User: The target is a bacterial stress protein.

Target sequence: MVEPEVTSEEMKKEEKELLRHMVIFKFKDDASEEAVARLNDSFNDLPNHIPVIKDFEWGLNDSPESFDQDFTHCYMITFHSEKDRDSVYTPHPKHQEFVASLQPHLGKVFVVDYWAK

Starting antibody Fv, with heavy (HC) and light (LC) chains each numbered sequentially: VH: QVQLVQSGAEVKKPGASVKVSCKAFGYGITYSIMHWVRQAPGQGLEWVGWIKVLMDKTNYAQKFQGRVTMTRDTSISTAYMELSRLRSDDTAVYYCARNSEDNPAKLIWGQGTMVTVSS VL: DIQMTQSPSSVSASVGDRVTIACRASESIFDRLNWYQQRPGKAPQLLIYAADNLESGVPSRFSGSGSGTDFTLTINSLQPEDFATYYCQQFKLRKLTFGGGTKLEIK

In silico complex, binder last:
């Protein structure tokens, strides 16, 4: 008759907690437009294969300032837990396939992870 | 190593238009920002505008708004600046300059294109 | 918009002299300032990037200093090839602005 309050509260807290994984790319000058377009499509497709990705957004850098190290492609991936990121997303075959395809074209990358406040 | 080569000198009458090209050799321009800067004889350097090539987004200095158009063709690694309704005070050397691949502080400059506007 | 005020507009100096050129920004640009040398008929050539970093191939008699709003280019022991026009340029914003230039002339 009595539902476990701890279990219900833990589920609500997990759903409310937002772990942001921010990834920003600068591609090599010699990276073809076709290759970069395929990489962008592949990254945008990961949520369709990796259910622990709770939100995905991206865009091109439109900063009017020079503090951006000339990065061009910005991505924000959201998880509900470190376990989802570390044990499901990171080792996922589709994620690893994307990373392998990315590496020949990548000039530099910037990665920040944080808990949303 | 990227090298920017600009189109040759032009002589124009007032009221005409000019289109200056800037071709990159070595690598493409797709992921770059191309600036255009001019210098009238005996004068300082004046920023005309930039194009973010990937986005096809432009930003022009206010004095050129409505008279300048910046475009690109990534298939031939070439950026363009077109200036219309030319006046004698548009006589200047026009430079293209792009951000460096490996150092955000640095620009790579073209050799300049002299545009002379006289009747 | 960020205005760059450069002084003096011209300097008359002799070979071997020490010259300083000042550049002031209308707001803080941190270290986002470059110095260029320009010879007649040539594109500007980078001397100093990000306030105090010497570009490859530039002689050590050139140095830059400053941050925020006030910047200085120093040329120690002038050589004949140093007589040119010098410009500062901010790059805090992609909307670039340049100082008015300093023409360095042989006395």
């Amino acid at each position: 008759m009595v539902e476990p309050e701890v279990t219900s509260e833990e589920m609500k807290k997990e759903e409310k907690e937002l772990l942001r994984h921010m990834v920003i790319f600068k591609f090599k000058d010699d990276a073809s437009e076709e290759a970069v377009a395929r990489l962008n499509d592949s990254f945008n497709d990961l949520p369709n294969h990796i259910p622990v990705i709770k939100d995905f957004e991206w865009g091109l850098n439109d900063s009017p300032e020079s503090f951006d190290q000339d990065f061009t492609h910005c991505y924000m991936i959201t998880f509900h837990s470190e376990k989802d990121r570390d044990s499901v997303y990171t080792p996922h075959p589709k994620h690893q396939e994307f990373v392998a395809s990315l590496q020949p074209h990548l000039g530099k990358v910037f990665v920040v992870d944080y808990w949303a406040k | 190593q990227v090298q920017l080569v600009q189109s040759g000198a032009e002589v124009k009458k007032p009221g005409a238009s000019v289109k200056v090209s800037c071709k990159a050799f070595g690598y493409g321009i797709t992921y770059s920002i191309m600036h255009w800067v001019r210098q009238a004889p005996g004068q300082g350097l004046e920023w005309v505008g930039w194009i973010k090539v990937l986005m096809d987004k432009t930003n022009y200095a206010q004095k050129f708004q409505g008279r300048v158009t910046m475009t690109r063709d990534t298939s031939i690694s070439t950026a363009y600046m077109e200036l219309s309704r030319l006046r004698s005070d548009d006589t200047a050397v026009y430079y293209c300059a792009r951000n460096s691949e490996d150092n955000p502080a640095k620009l790579i400059w073209g050799q300049g294109t002299m545009v002379t506007v006289s009747s | 918009d960020i205005q760059m005020t450069q002084s003096p507009s011209s300097v008359s100096a002799s070979v071997g002299d020490r010259v300083t050129i000042a550049c002031r920004a209308s707001e803080s640009i941190f270290d986002r300032l470059n110095w260029y040398q320009q010879r007649p008929g040539k594109a500007p050539q980078l001397l100093i990037y990000a306030a105090d970093n010497l570009e490859s191939g530039v002689p050590s008699r050139f140095s830059g200093s400053g941050s925020g709003t006030d910047f200085t280019l120093t040329i120690n022991s002038l050589q004949p090839e140093d007589f040119a026009t010098y410009y500062c340029q901010q790059f805090k914003l992609r909307k670039l602005t340049f100082g008015g230039g300093t023409k360095l002339e042989i006395k």

Reply: All structures and outcomes here are computed predictions, plausible but unverified by measurement.

User: What does HC M55I do?

Reply: It is predicted to diminish binding. In CDR-H2, HC Met55 rests against target Leu60 and Asp62. The mutant cannot be placed reliably, so contacts offer no explanation.

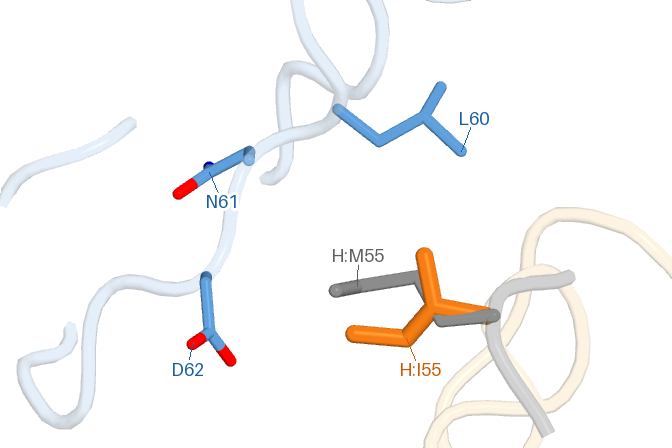
HC M55I near target Leu60, Asn61 and Asp62, with the old side chain gray, the new one orange and target residues blue. Each close-up shows one of several predicted models, with close polar atoms joined by dashes; the discussion ignores those that don't recur across predictions.

User: And LC R32L?

Reply: Predicted binding is greatly reduced. LC Arg32 in CDR-L1 lies against target Phe67. Leucine may lack the reach or flat surface to cover that ring, though the mutant's pose is uncertain.

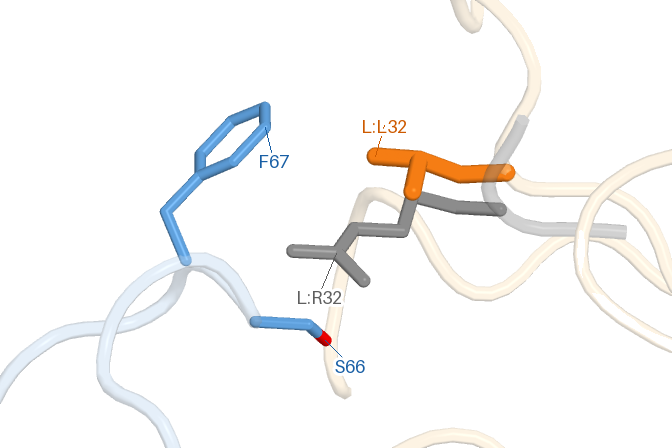
LC R32L beside target Ser66 and Phe67.

User: What about LC R94K?

Reply: The calculation favors it, and it becomes the parent sequence. This CDR-L3 lysine keeps arginine's salt bridges to target Asp68 and Asp70 and its backbone hydrogen bond with Pro64. Its packing shifts from target Ser66 to Glu65, while LC Lys92 loses contact with target Phe67. A slimmer cation may suit this acidic loop.

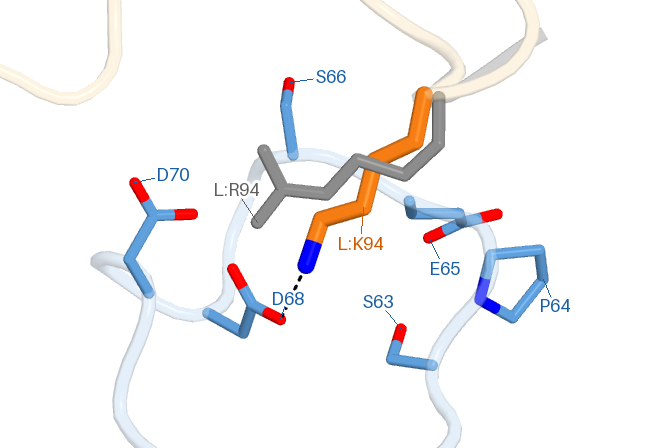
LC R94K with target Pro64, Glu65, Ser66, Asp68 and Asp70.

User: How does HC T30S fare?

Reply: It is predicted to boost binding and joins the parent sequence. At this CDR-H1 position, both threonine and serine touch target Glu33 and hydrogen-bond to it. The contacts do not reveal why dropping the methyl group helps.

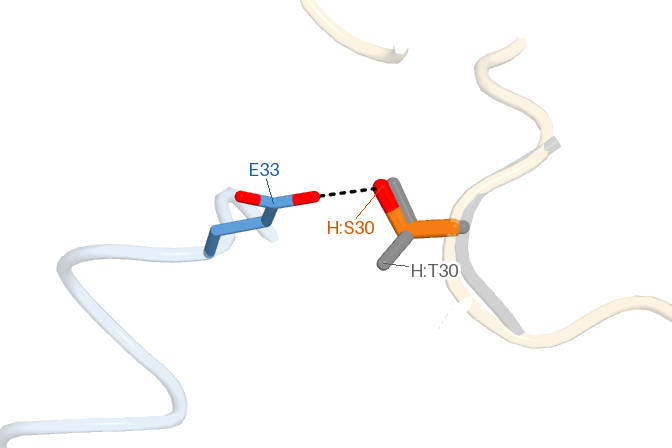
HC T30S beside target Glu33.

User: What happens with HC M55N?

Reply: The predicted effect is negative, so methionine stays. Asparagine still meets target Leu60 but loses Asp62. A short, polar side chain probably covers this patch less well.

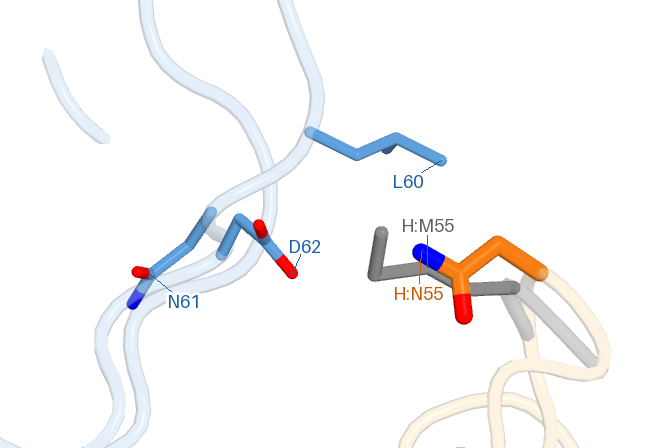
HC M55N with target Leu60, Asn61 and Asp62.

User: And HC S30G/E101K?

Reply: The calculation disfavors the pair, and neither is kept. Glycine gives up the hydrogen bond to target Glu33. In CDR-H3, lysine removes a like-charge pairing with target Asp29, but only grazes that residue, losing glutamate's hydrogen bond to its backbone.

Elsewhere, HC Lys52 trades a hydrogen bond to target Ser63 for a salt bridge to Asp62, HC Arg72 gains a salt bridge to target Glu33, and HC Asn99 loses its bond to target Asp70. The lost hydrogen bonds may outweigh the improved charge pairing, but neither substitution can be blamed individually.

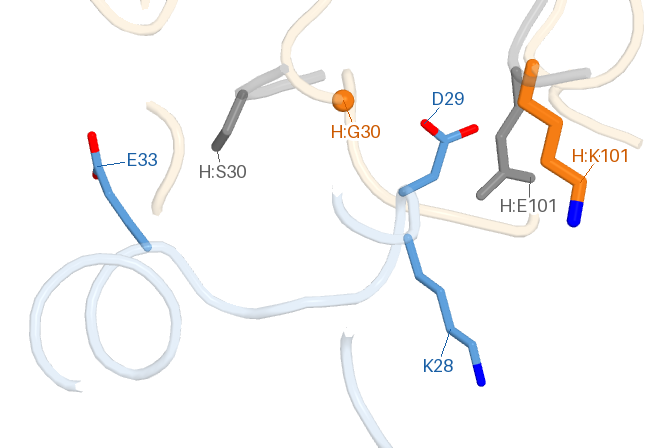
HC S30G/E101K near target Lys28, Asp29 and Glu33.

User: What comes of HC L54Y/LC L93M?

Reply: Predicted binding is greatly improved, and both enter the parent sequence. In CDR-H2, HC Tyr54 retains leucine's contact with target Leu60, reaches Thr72 and hydrogen-bonds to the Asn61 backbone. In CDR-L3, LC Met93 settles against target Pro64 and Glu65, which leucine only brushes. Both longer side chains plausibly fill unused space, though their separate contributions are unknown.

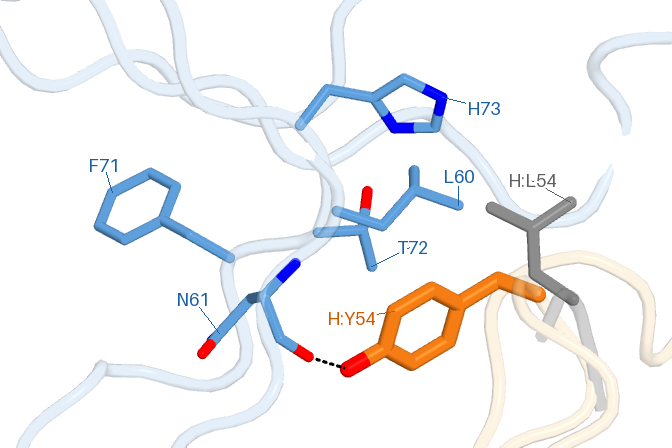
HC L54Y among target Leu60, Asn61, Phe71, Thr72 and His73.

User: How about HC Y31F/E101D?

Reply: This mutant is predicted to diminish binding, so the parent sequence stands. In CDR-H1, HC Tyr31 nestles against target Phe27, Ala31 and Val36 and hydrogen-bonds to the backbone of Ala31, Ser32 and Glu33. Phenylalanine extends the packing but, lacking a hydroxyl, loses those bonds. HC Ser30 also loses its bond to target Glu33.

HC Asp101 gains a salt bridge to target Lys26, but gives up the bond to the Asp29 backbone while remaining near that negative charge. Either substitution could be responsible.

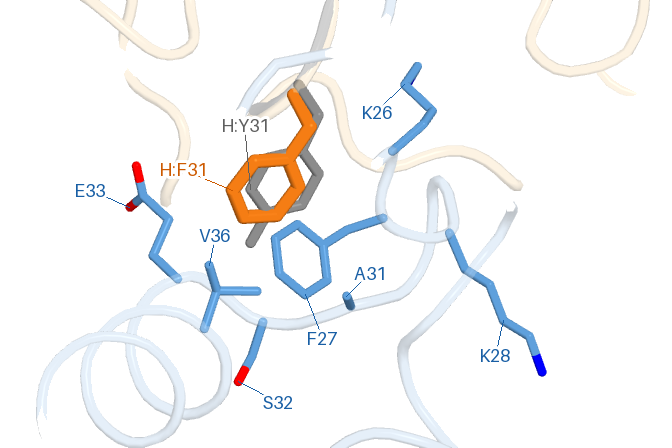
HC Y31F with target Phe27, Ala31, Ser32, Glu33 and Val36.

User: What does HC G28K do?

Reply: Its predicted effect is negative, and glycine stays. HC Gly28 in CDR-H1 hardly reaches target Asp29. Lysine adds contact with target Asp30 and Ala31, but HC Tyr31 loses touch with target Phe27, suggesting that the added bulk shifts the loop.

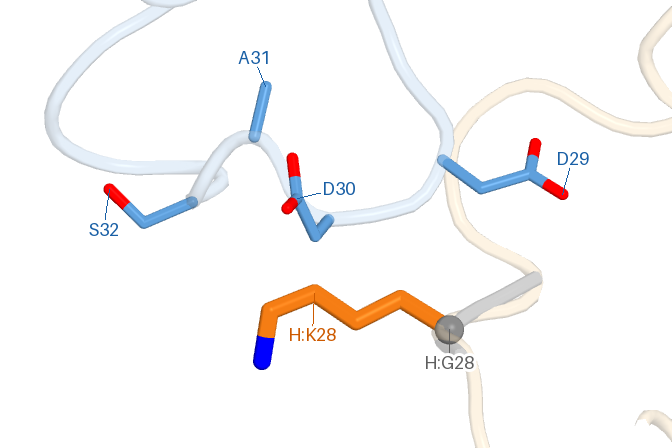
HC G28K near target Asp29, Asp30, Ala31 and Ser32.

User: And HC S30T/LC K92L?

Reply: The calculation strongly disfavors it, and neither substitution is kept. HC Thr30 still bonds to target Glu33, although framework HC Thr74 no longer rests against that residue. In CDR-L3, leucine preserves lysine's backbone hydrogen bonds to target Ser66 and its contact with Phe67. Undoing the favored serine probably contributes, but the contacts explain little of so large a drop.

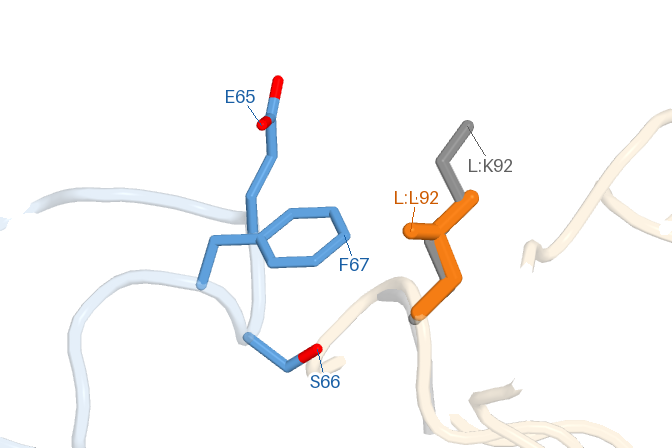
LC K92L beside target Glu65, Ser66 and Phe67.

User: What about HC Y31F/LC K92L?

Reply: Predicted binding is sharply reduced, leaving the parent sequence in place. LC Leu92 keeps lysine's contacts. HC Phe31 again forfeits the bonds to the target backbone, and HC Ser30 its bond to target Glu33. This recurring loss suggests that the tyrosine hydroxyl matters, although no mutant isolates it.

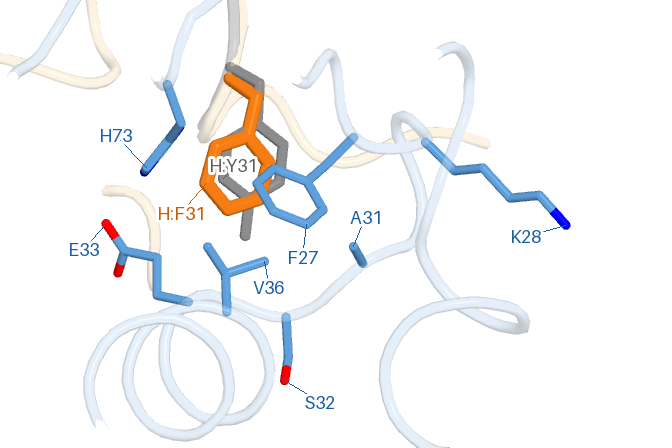
HC Y31F among target Phe27, Ala31, Ser32, Glu33, Val36 and His73.

User: How does HC M55Y fare?

Reply: The predicted effect is strongly negative, so methionine remains. Tyrosine touches the same target residues, Leu60 and Asp62, leaving no obvious cause. Taken with isoleucine and asparagine, it suggests that this site prefers a flexible, unbranched side chain.

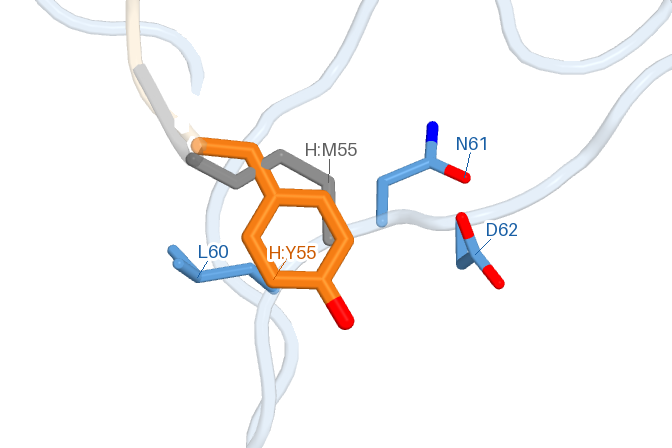
HC M55Y near target Leu60, Asn61 and Asp62.

User: And HC P104I/LC R32F?

Reply: Predicted binding is essentially unchanged, and the pair is not adopted. In CDR-H3, HC Ile104 keeps proline's contact with target Gln69 and adds Asp70. LC Phe32 keeps arginine's contact with target Phe67 and adds Ser66. A ring may replace arginine's flat guanidinium better than leucine does, but the two substitutions could also offset each other.

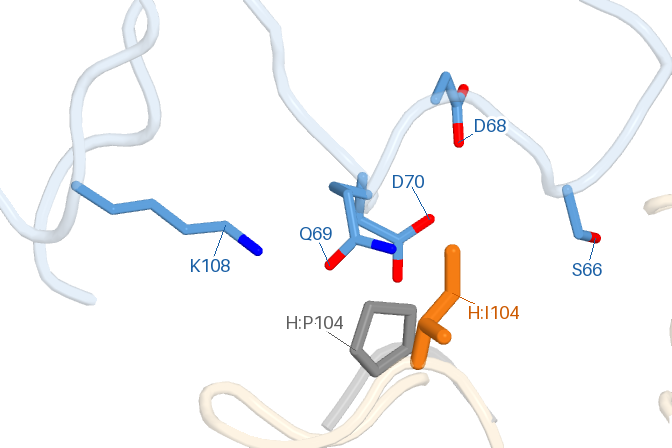
HC P104I with target Ser66, Asp68, Gln69, Asp70 and Lys108.

User: What does LC K92L do alone?

Reply: It is predicted to diminish binding, so lysine stays. Contacts with target Ser66 and Phe67 persist, while HC Thr74 loses its packing against target Glu33. Lysine's charge may complement the acidic target loop without a direct salt bridge. Both double mutants containing this substitution fare worse, suggesting that their HC changes add to the cost.

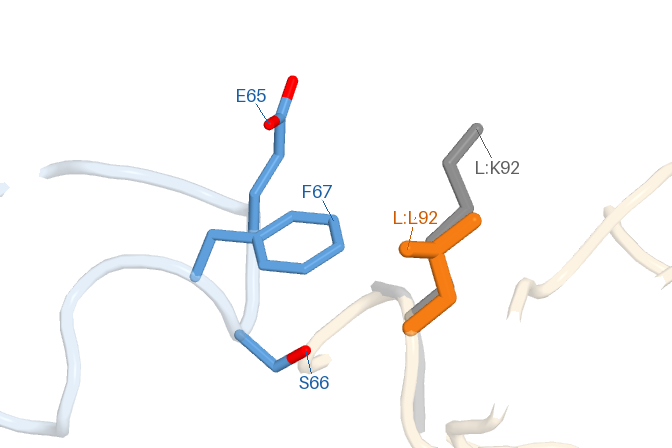
LC K92L with target Glu65, Ser66 and Phe67.

User: Which design ranks highest?

Reply: The one carrying HC T30S/L54Y and LC L93M/R94K. Its predicted binding is greatly improved over the start, and its interface is modelled with confidence.

Final sequence: VH: QVQLVQSGAEVKKPGASVKVSCKAFGYGISYSIMHWVRQAPGQGLEWVGWIKVYMDKTNYAQKFQGRVTMTRDTSISTAYMELSRLRSDDTAVYYCARNSEDNPAKLIWGQGTMVTVSS VL: DIQMTQSPSSVSASVGDRVTIACRASESIFDRLNWYQQRPGKAPQLLIYAADNLESGVPSRFSGSGSGTDFTLTINSLQPEDFATYYCQQFKMKKLTFGGGTKLEIK

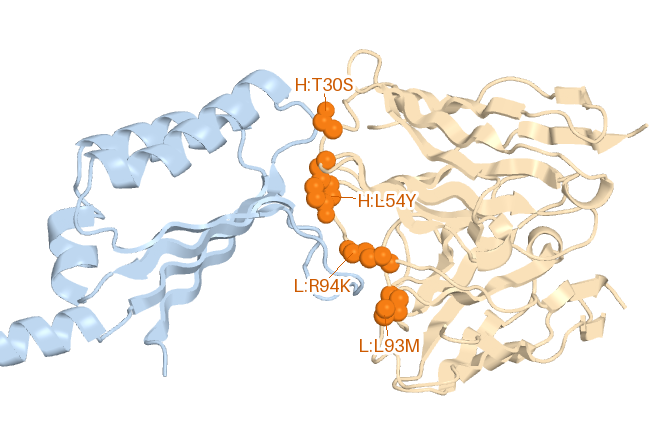
The final complex, with the target pale blue, the binder pale orange and side chains that differ from the start as orange spheres.

User: What does this target want from a binder?

Reply: Around target Phe27 to Val36, the predictions favor hydroxyl groups: a small serine at HC 30 and, probably, tyrosine at HC 31. Near target Leu60, they favor flexible methionine at HC 55, with tyrosine at HC 54 supported jointly with methionine at LC 93.

Along the target's acidic loop, they favor lysine at LC 92 and LC 94. The modelled interface also pairs HC Lys57 with target Asp62 and HC Arg98 with target Asp29, while LC Phe30 and LC Arg32 cover target Phe67.

The predictions argue against isoleucine, asparagine or tyrosine at HC 55, lysine at HC 28, leucine at LC 32 or LC 92, and combinations that sacrifice hydrogen bonds to the target backbone.